The target is a bacterial beta-lactamase hydrolase-like protein, or possibly one domain of it. Its binding site spans helices, loops and strands near the N-terminus, and mixes hydrophobic side chains with polar and charged ones.

Target sequence: MQDKMKINDNVTVGAQPSEDELRQLDQQGYKSVINFRGEGEDDQPLSPDAEGAKVTAQGMNYLHVPVAMGSMENKLVDQFRDKYVSLPKPVFAHCKSGKRAGAMVMMHLAAEQGMSGEQTLQKAEQMGFECEQEELRQFVKNYVDNHSK

Starting minibinder, 93 residues: LFFSFAEDVYNEPEDRQIAFQLMFNPPAGPGREDPELARRRVRLLIRTARRTARRDPERGRRWLRRLRRLRRLLERGDDDAFDRLFRDYLAGQ

Computed backbone of the complex, before any changes:
């Protein structure tokens, strides 16, 4: 069973796909893959470049936005959002466990919908999402406050 | 390190999907299309509010009162009242 979460018709987030799962994404209807992992992470069966080669060989688009654990930056979220707009949909977005991908998509959707950062954090808590680090909580709040439409 | 799903709230992978979708694609009507889904959504949210009550009892109890009222409205089929209160709950009102 793949650990995937369909967020809307345009984007699904999930954990690192196996090589077999990568080969199946095109037939499952995905048009693009986003990988948020960096180089040399634990339990990383393919480097981001090798994954990209397999994804593009199937005719899908590939975007690599490396997000290190604990060092989220505005530039990375901006890069993701800017490139995401032009990617063919539906998109499968992943990292190791899906948590980085989920956070990225959450910030994007909150900003697009005109939410405040405080509304985003409160709503996330209402839905049972946890953020273990106060610094990352503040990052999400500030990012959404500064980029919300 | 980032937002994670509270394991004690989510029994099924589908529940995580429901939560994410509720956050950003709230339904227009609670039971008009899928009454079982509406009940599942409220059940899930009650579990999240119970978790919140462990850390913040006053806020968790406020959320629980609102969600229990929503559950009663679903049971009675009062769709208009449910829609208004659910929308307010999801918006953080």
């Amino acid at each position: 069973m793949q650990d995937k979460m369909k967020i809307n018709d345009n984007v699904t987030v999930g954990a690192q796909p196996s090589e077999d799962e990568l080969r199946q994404l095109d037939q499952q209807g995905y048009k693009s893959v986003i990988n948020f992992r960096g180089e040399g992470e634990d339990d990383q069966p393919l480097s981001p470049d090798a994954e990209g080669a397999k994804v593009t060989a199937q005719g899908m688009n590939y975007l690599h936005v490396p997000v290190a654990m604990g060092s989220m930056e505005n530039k990375l979220v901006d890069q993701f959002r800017d490139k995401y707009v032009s990617l063919p949909k539906p998109v499968f977005a992943h990292c190791k466990s899906g948590k980085r991908a989920g956070a990225m998509v959450m910030m994007h959707l909150a900003a697009e919908q005109g939410m405040s950062g405080e509304q985003t954090l409160q709503k996330a808590e209402q839905m049972g999402f946890e953020c273990e680090q106060e610094e990352l909580r503040q990052f999400v709040k500030n990012y959404v406050d500064n980029h919300s439409k | 390190l980032f937002f994670s799903f509270a394991e004690d709230v989510y029994n099924e992978p589908e529940d995580r999907q429901i939560a994410f979708q509720l956050m950003f694609n709230p339904p227009a009507g609670p039971g008009r299309e899928d009454p079982e889904l509406a009940r599942r959504r409220v059940r899930l949210l009650i579990r999240t509010a119970r978790r919140t009550a462990r850390r913040d009892p006053e806020r968790g109890r406020r959320w629980l009162r609102r969600l229990r009222r929503l559950r009663r409205l679903l049971e009675r089929g009062d769709d208009d009242a449910f829609d208004r209160l659910f929308r307010d709950y999801l918006a953080g009102q």

All structures and binding effects here are computed from modelled interfaces, not measured. Each design is made from, and compared with, the best one so far, called the baseline. Substitutions always refer to the binder.

## Design 1: F24I

Problem: F24, in binder helix 1, rests against target M106, L109, A110, Q113 and M115, and its backbone hydrogen-bonds to Q113. Is F24I likely to reinforce the interaction?

Solution: No, it is predicted to undermine it. No reliable bound arrangement emerges. The smaller, beta-branched isoleucine probably cannot cover this largely hydrophobic patch as the ring does. F24 stays.

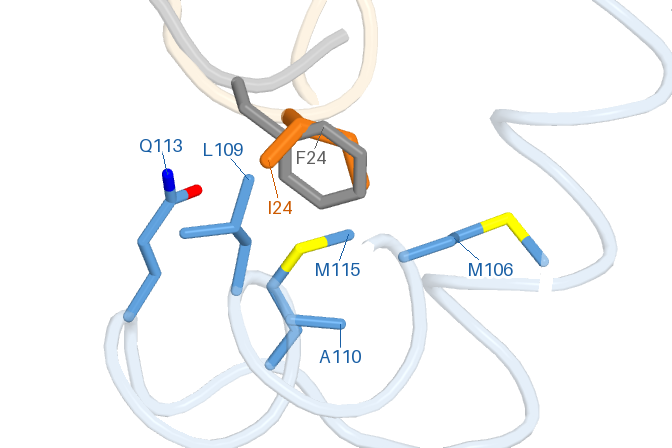
F24I beside target M106, L109, A110, Q113 and M115, with the old side chain gray, the new one orange and target residues blue. The close-ups each come from a single predicted structure, whose polar contacts are dashed; the text counts only contacts that most of the models share.

## Design 2: T48V

Problem: T48, in binder helix 2, touches target Q126, M127 and G128 and hydrogen-bonds to the Q126 backbone. Does T48V show enhanced predicted affinity over the baseline?

Solution: Yes, predicted affinity is enhanced. V48 loses Q126 but still meets M127 and G128. Valine has threonine's shape with a methyl in place of the hydroxyl, which may suit the neighbouring methionine better. This becomes the baseline.

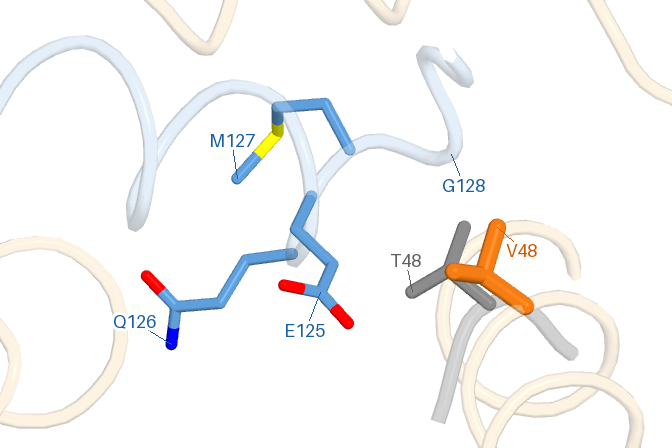
T48V beside target E125, Q126, M127 and G128.

## Design 3: S4G

Problem: S4, in the binder's opening loop, shares a backbone-to-backbone hydrogen bond with target E130. Would S4G make the binder better?

Solution: Probably not; predicted binding looks unchanged. Glycine makes the same bond, which needs no side chain, so the serine hydroxyl seems to add little. The baseline keeps S4.

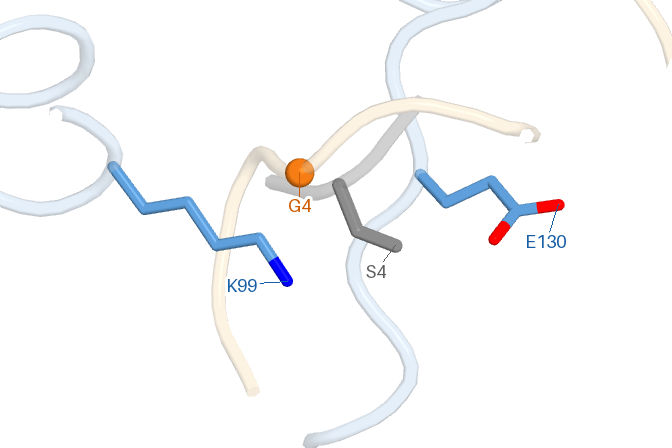
S4G near target K99 and E130.

## Design 4: R16P

Problem: R16, in binder helix 1, lies against target M5. With R16P, is the binder expected to become less sticky toward the target?

Solution: Yes, it is predicted to be far less sticky, and it cannot be placed with confidence. Proline lacks the amide hydrogen that helical bonding needs, so it may distort a helix that carries several interface residues. R16 stays.

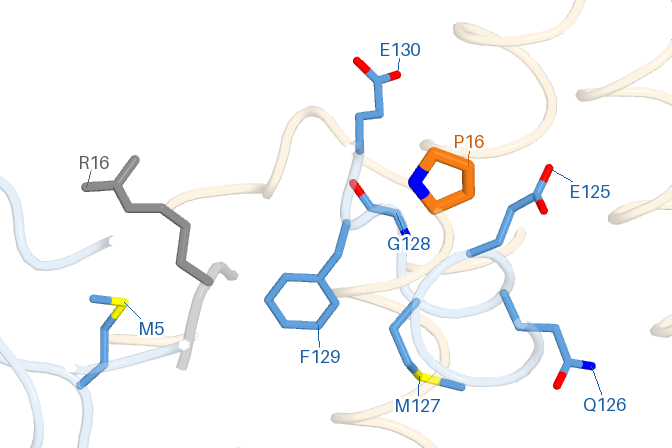
R16P laid onto the baseline's pose, with target M5 and E125 through E130.

## Design 5: L22V+L45H+R51K

Problem: Binder L22 (helix 1) and L45 (helix 2) both touch target M127, while binder R51 (helix 2) forms a salt bridge with target E130. Does L22V+L45H+R51K strengthen, weaken or preserve predicted binding?

Solution: It weakens it greatly, by this estimate, leaving no trustworthy pose. Replacing both leucines may strip hydrophobic cover from M127, though the three effects cannot be separated. The baseline stands.

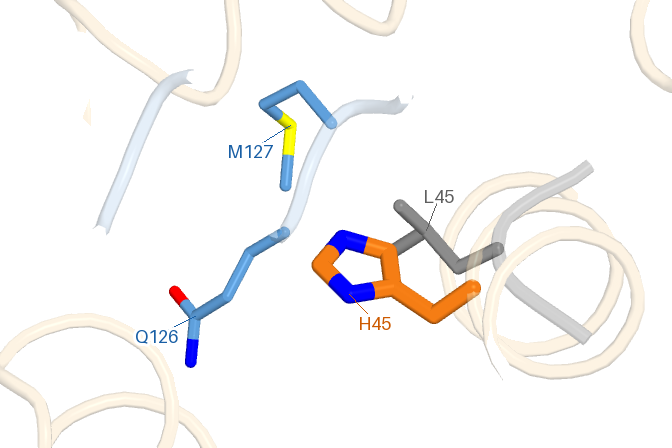
L45H beside target Q126 and M127.

## Design 6: Y89N

Problem: Y89, in binder helix 4, leans on target Q126 and hydrogen-bonds to it through its own backbone. After Y89N, does predicted binding go down?

Solution: Yes, it goes down in the prediction. N89 makes no lasting contact with the target. Asparagine is probably too short to replace the ring's packing, which may also steady the backbone bond. Y89 stays.

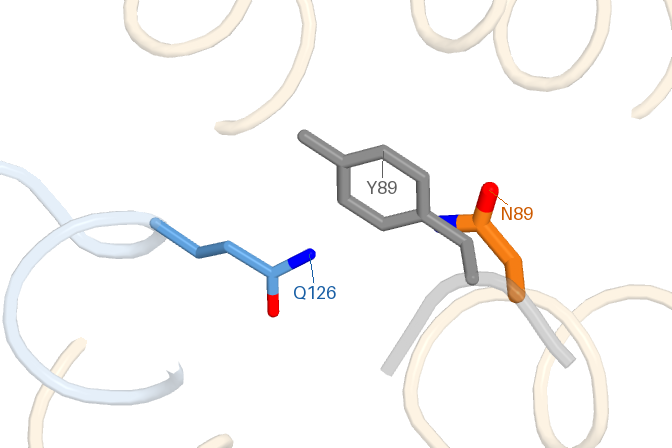
Y89N near target Q126.

## Design 7: A19E+F20Y+L45G

Problem: In binder helix 1, A19 touches target F129, and F20 touches target M5, I7 and F129. Binder L45 meets target M127. Is A19E+F20Y+L45G likely to reinforce the interaction?

Solution: No, it is predicted to undermine it severely, and no dependable complex results. Glutamate may bury a charge against F129, and glycine may loosen helix 2, but no single substitution can be blamed. The baseline is unchanged.

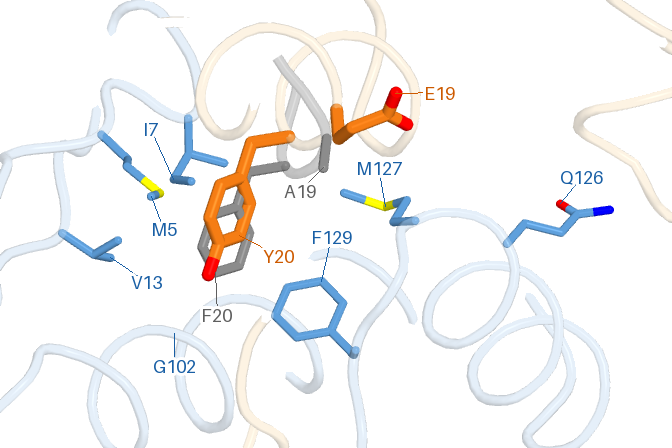
F20Y and A19E with target M5, I7, V13, G102, M127 and F129.

## Design 8: Y10F+L45Q+W63R

Problem: Binder loop residue Y10 touches target G128 and hydrogen-bonds to the target M127 backbone. Binder L45 also contacts M127, and binder W63 (helix 3) covers target E125 and Q126. Does Y10F+L45Q+W63R show enhanced predicted affinity?

Solution: Yes, computed affinity is enhanced. F10 lies against target G128 and F129, Q45 hydrogen-bonds to the Q126 backbone, and R63 forms a salt bridge with E125. Polar partners plausibly suit this stretch of exposed backbone and charge, although the credit cannot be divided. All three enter the baseline.

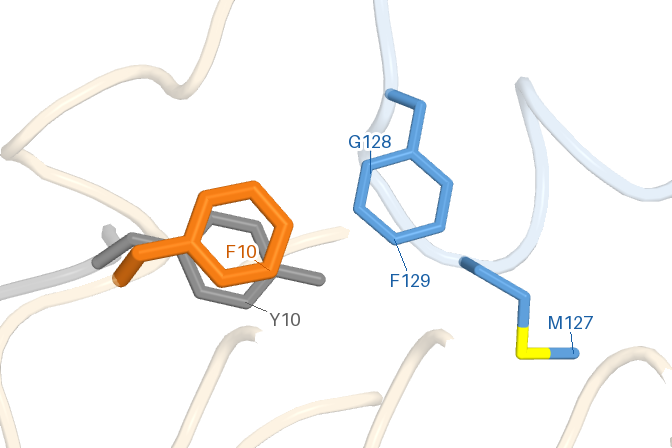
Y10F beside target M127, G128 and F129.

## Design 9: Q17H+R51K+R55A

Problem: Binder Q17 (helix 1) touches target M5 and K6 and hydrogen-bonds to the K6 backbone. In binder helix 2, R51 packs and pairs its charge with target E130, while R55 has no regular target partner. Would Q17H+R51K+R55A make the binder better?

Solution: Probably not; predicted binding looks far worse. H17 keeps the hydrogen bond and K51 the salt bridge, but their respective packing against M5 and E130 disappears. A55 remains out of contact. These modest changes do not fully explain so large a drop. None is kept.

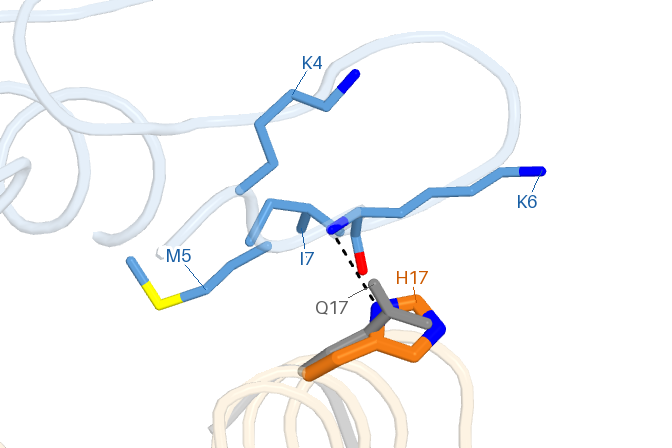
Q17H beside target K4, M5, K6 and I7.

## Design 10: L1V+F3M+R63I

Problem: In the binder's opening loop, L1 grazes target K99 and L136, and F3 nestles among target M106, A124, F129, E130 and C131. Binder R63 pairs with target E125. With L1V+F3M+R63I, is the binder expected to become less sticky?

Solution: Yes, it is predicted to be less sticky. V1 reaches target R100, but M3 retains only M106 and C131, and I63 loses the salt bridge. Reduced aromatic packing and the missing charge could both contribute. The baseline stands.

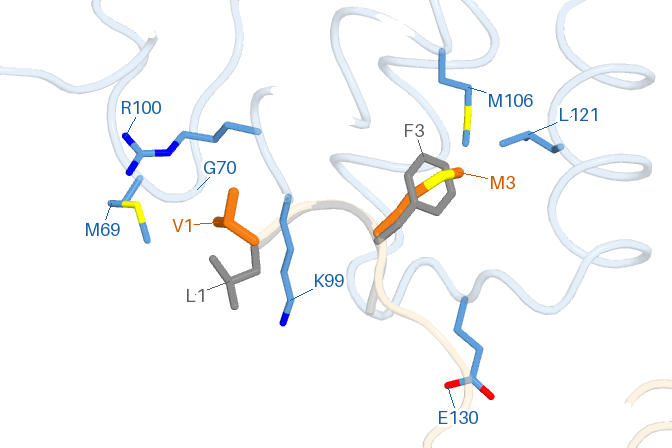
F3M and L1V with target M69, G70, K99, R100, M106, L121 and E130.

## Design 11: F20Y

Problem: Binder F20 now sits against target I7, G102, M106 and F129. Does F20Y alone strengthen, weaken or preserve predicted binding?

Solution: It strengthens it greatly, by this estimate. Y20 gives up M106 but adds target M5 and V13. No hydrogen bond to the target appears for its hydroxyl, so the longer side chain may simply fill the space better. Design 7's loss therefore probably arises from its other substitutions or its different background. F20Y joins the baseline.

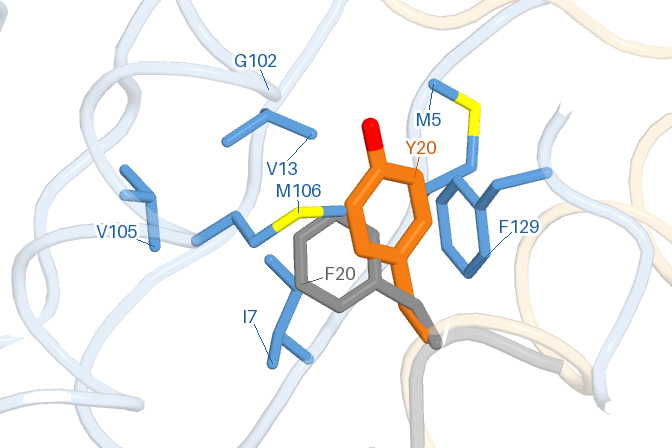
F20Y among target M5, I7, V13, G102, V105, M106 and F129.

## Design 12: M23G

Problem: M23, in binder helix 1, contacts target T120, K123, A124, M127 and F129, and its backbone hydrogen-bonds to K123. After M23G, does predicted binding go down?

Solution: Yes, computed binding falls steeply. G23 keeps only the backbone bond. Removing the side chain probably leaves a hydrophobic cavity, and glycine may also destabilize the helix. M23 stays.

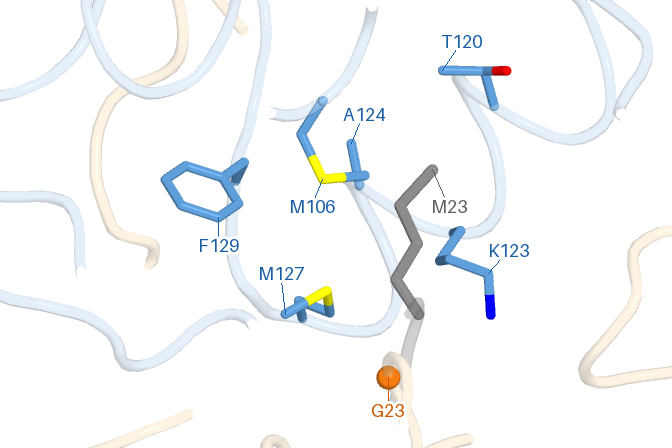
M23G among target M106, T120, K123, A124, M127 and F129.

## Design 13: Q45V

Problem: Q45, in binder helix 2, now touches target M127 and hydrogen-bonds to its backbone. Is Q45V likely to reinforce the interaction?

Solution: No, it is predicted to undermine it. V45 only brushes target Q126. Valine cannot make the side-chain hydrogen bond and seems too short to pack here, although it suits nearby binder position 48. Q45 stays.

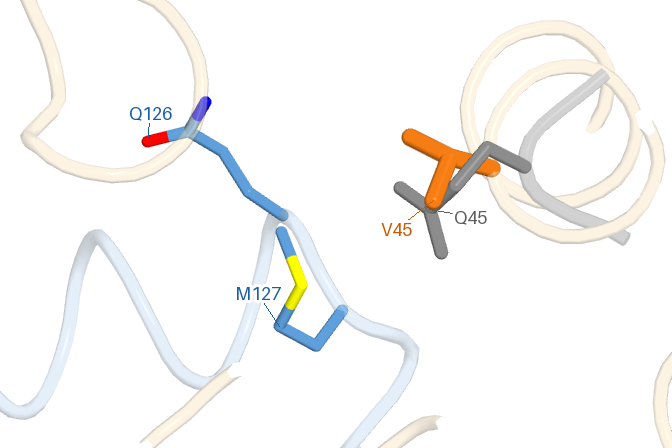
Q45V beside target Q126 and M127.

## Design 14: A6F

Problem: A6, in the binder's opening loop, makes only glancing contact with target E130. Does A6F show enhanced predicted affinity over the baseline?

Solution: No, predicted affinity is greatly diminished. Yet F6 lies against target G128 and E130 and forms a backbone hydrogen bond with G128, so the contacts do not explain the loss. The bulky ring might strain the loop. A6 stays.

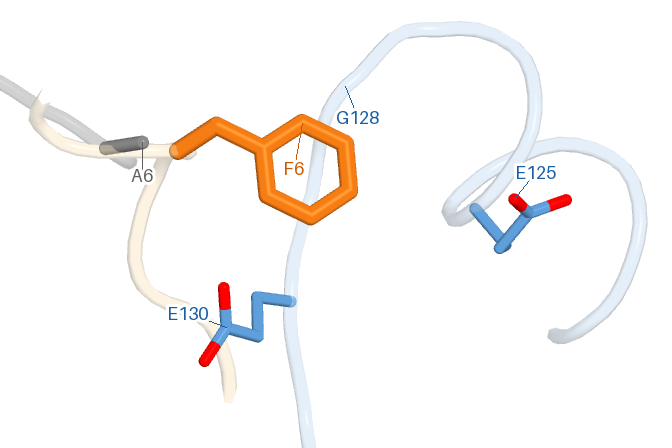
A6F near target E125, G128 and E130.

## Design 15: R59H

Problem: R59, in binder helix 3, forms a salt bridge with target E125. Would R59H make the binder better?

Solution: Probably not; predicted binding looks unchanged. H59 no longer holds on to the target. Binder R63 also pairs with E125, which may make this bridge dispensable. The baseline keeps R59.

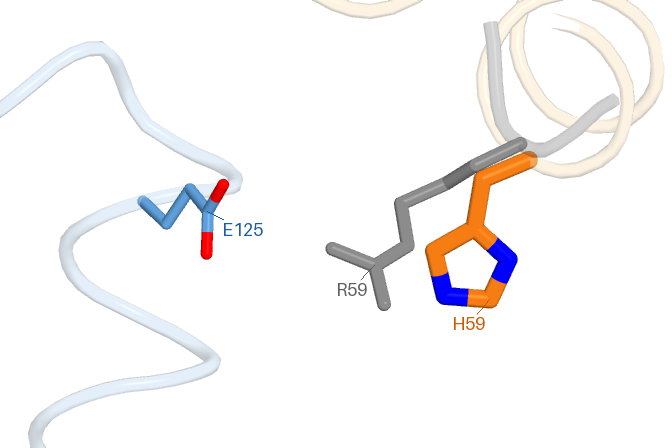
R59H near target E125.

## Design 16: S4D+Q17E+F24L

Problem: Binder S4 bonds to the target E130 backbone, and binder Q17 engages target M5 and K6. Binder F24 rests on target I7, M106, L109 and A110, with a backbone bond to Q113. With S4D+Q17E+F24L, is the binder expected to become less sticky?

Solution: Yes, it is predicted to be far less sticky, with no convincing bound pose. Aspartate may repel E130, glutamate lacks glutamine's hydrogen-bond donor, and leucine may underfill the ring's patch, as suggested for isoleucine. Their shares are unknown, and none is kept.

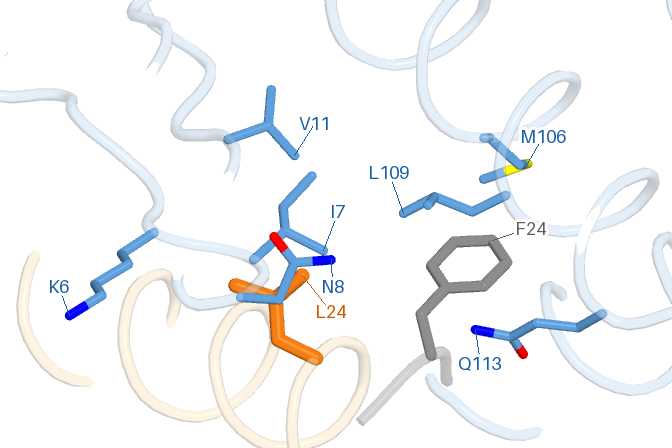
F24L laid onto the baseline's pose, with target K6, I7, M106, L109 and Q113.

## What the target wants

The best design overall is design 11, which carries Y10F+F20Y+L45Q+T48V+W63R and is predicted to bind far better than the start, through a confidently modelled interface.

Final sequence: LFFSFAEDVFNEPEDRQIAYQLMFNPPAGPGREDPELARRRVRLQIRVARRTARRDPERGRRRLRRLRRLRRLLERGDDDAFDRLFRDYLAGQ

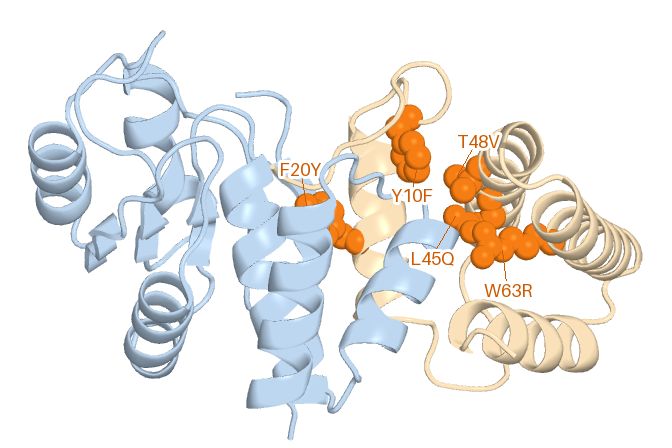
The final complex, with the target pale blue, the binder pale orange and side chains that differ from the start as orange spheres.

The predictions favor large side chains along binder helix 1 to cover the target's hydrophobic surface. Single substitutions support tyrosine at 20, reaching target M5, I7 and V13, methionine at 23, against target M127 and F129, and phenylalanine at 24, over target M106 and L109. Binder F2 and F3 extend this packing, though F2 is untested and F3 is changed only in combination.

Along target E125 to E130, the predictions favor a mixture on the binder: a small hydrophobe at 48, a long hydrogen-bond donor such as glutamine at 45, and tyrosine at 89. Support for binder F10, R51 and R63 here, and for Q17 beside target K6, comes only from combined substitutions. Binder positions 4 and 59 tolerate glycine and histidine, respectively.

The predictions argue against proline or glycine at the tested positions in helix 1, smaller side chains at 23, 24, 45 or 89, and a bulky ring at 6. A charge at binder position 19, facing target F129, is also suspect, though it is never tested alone.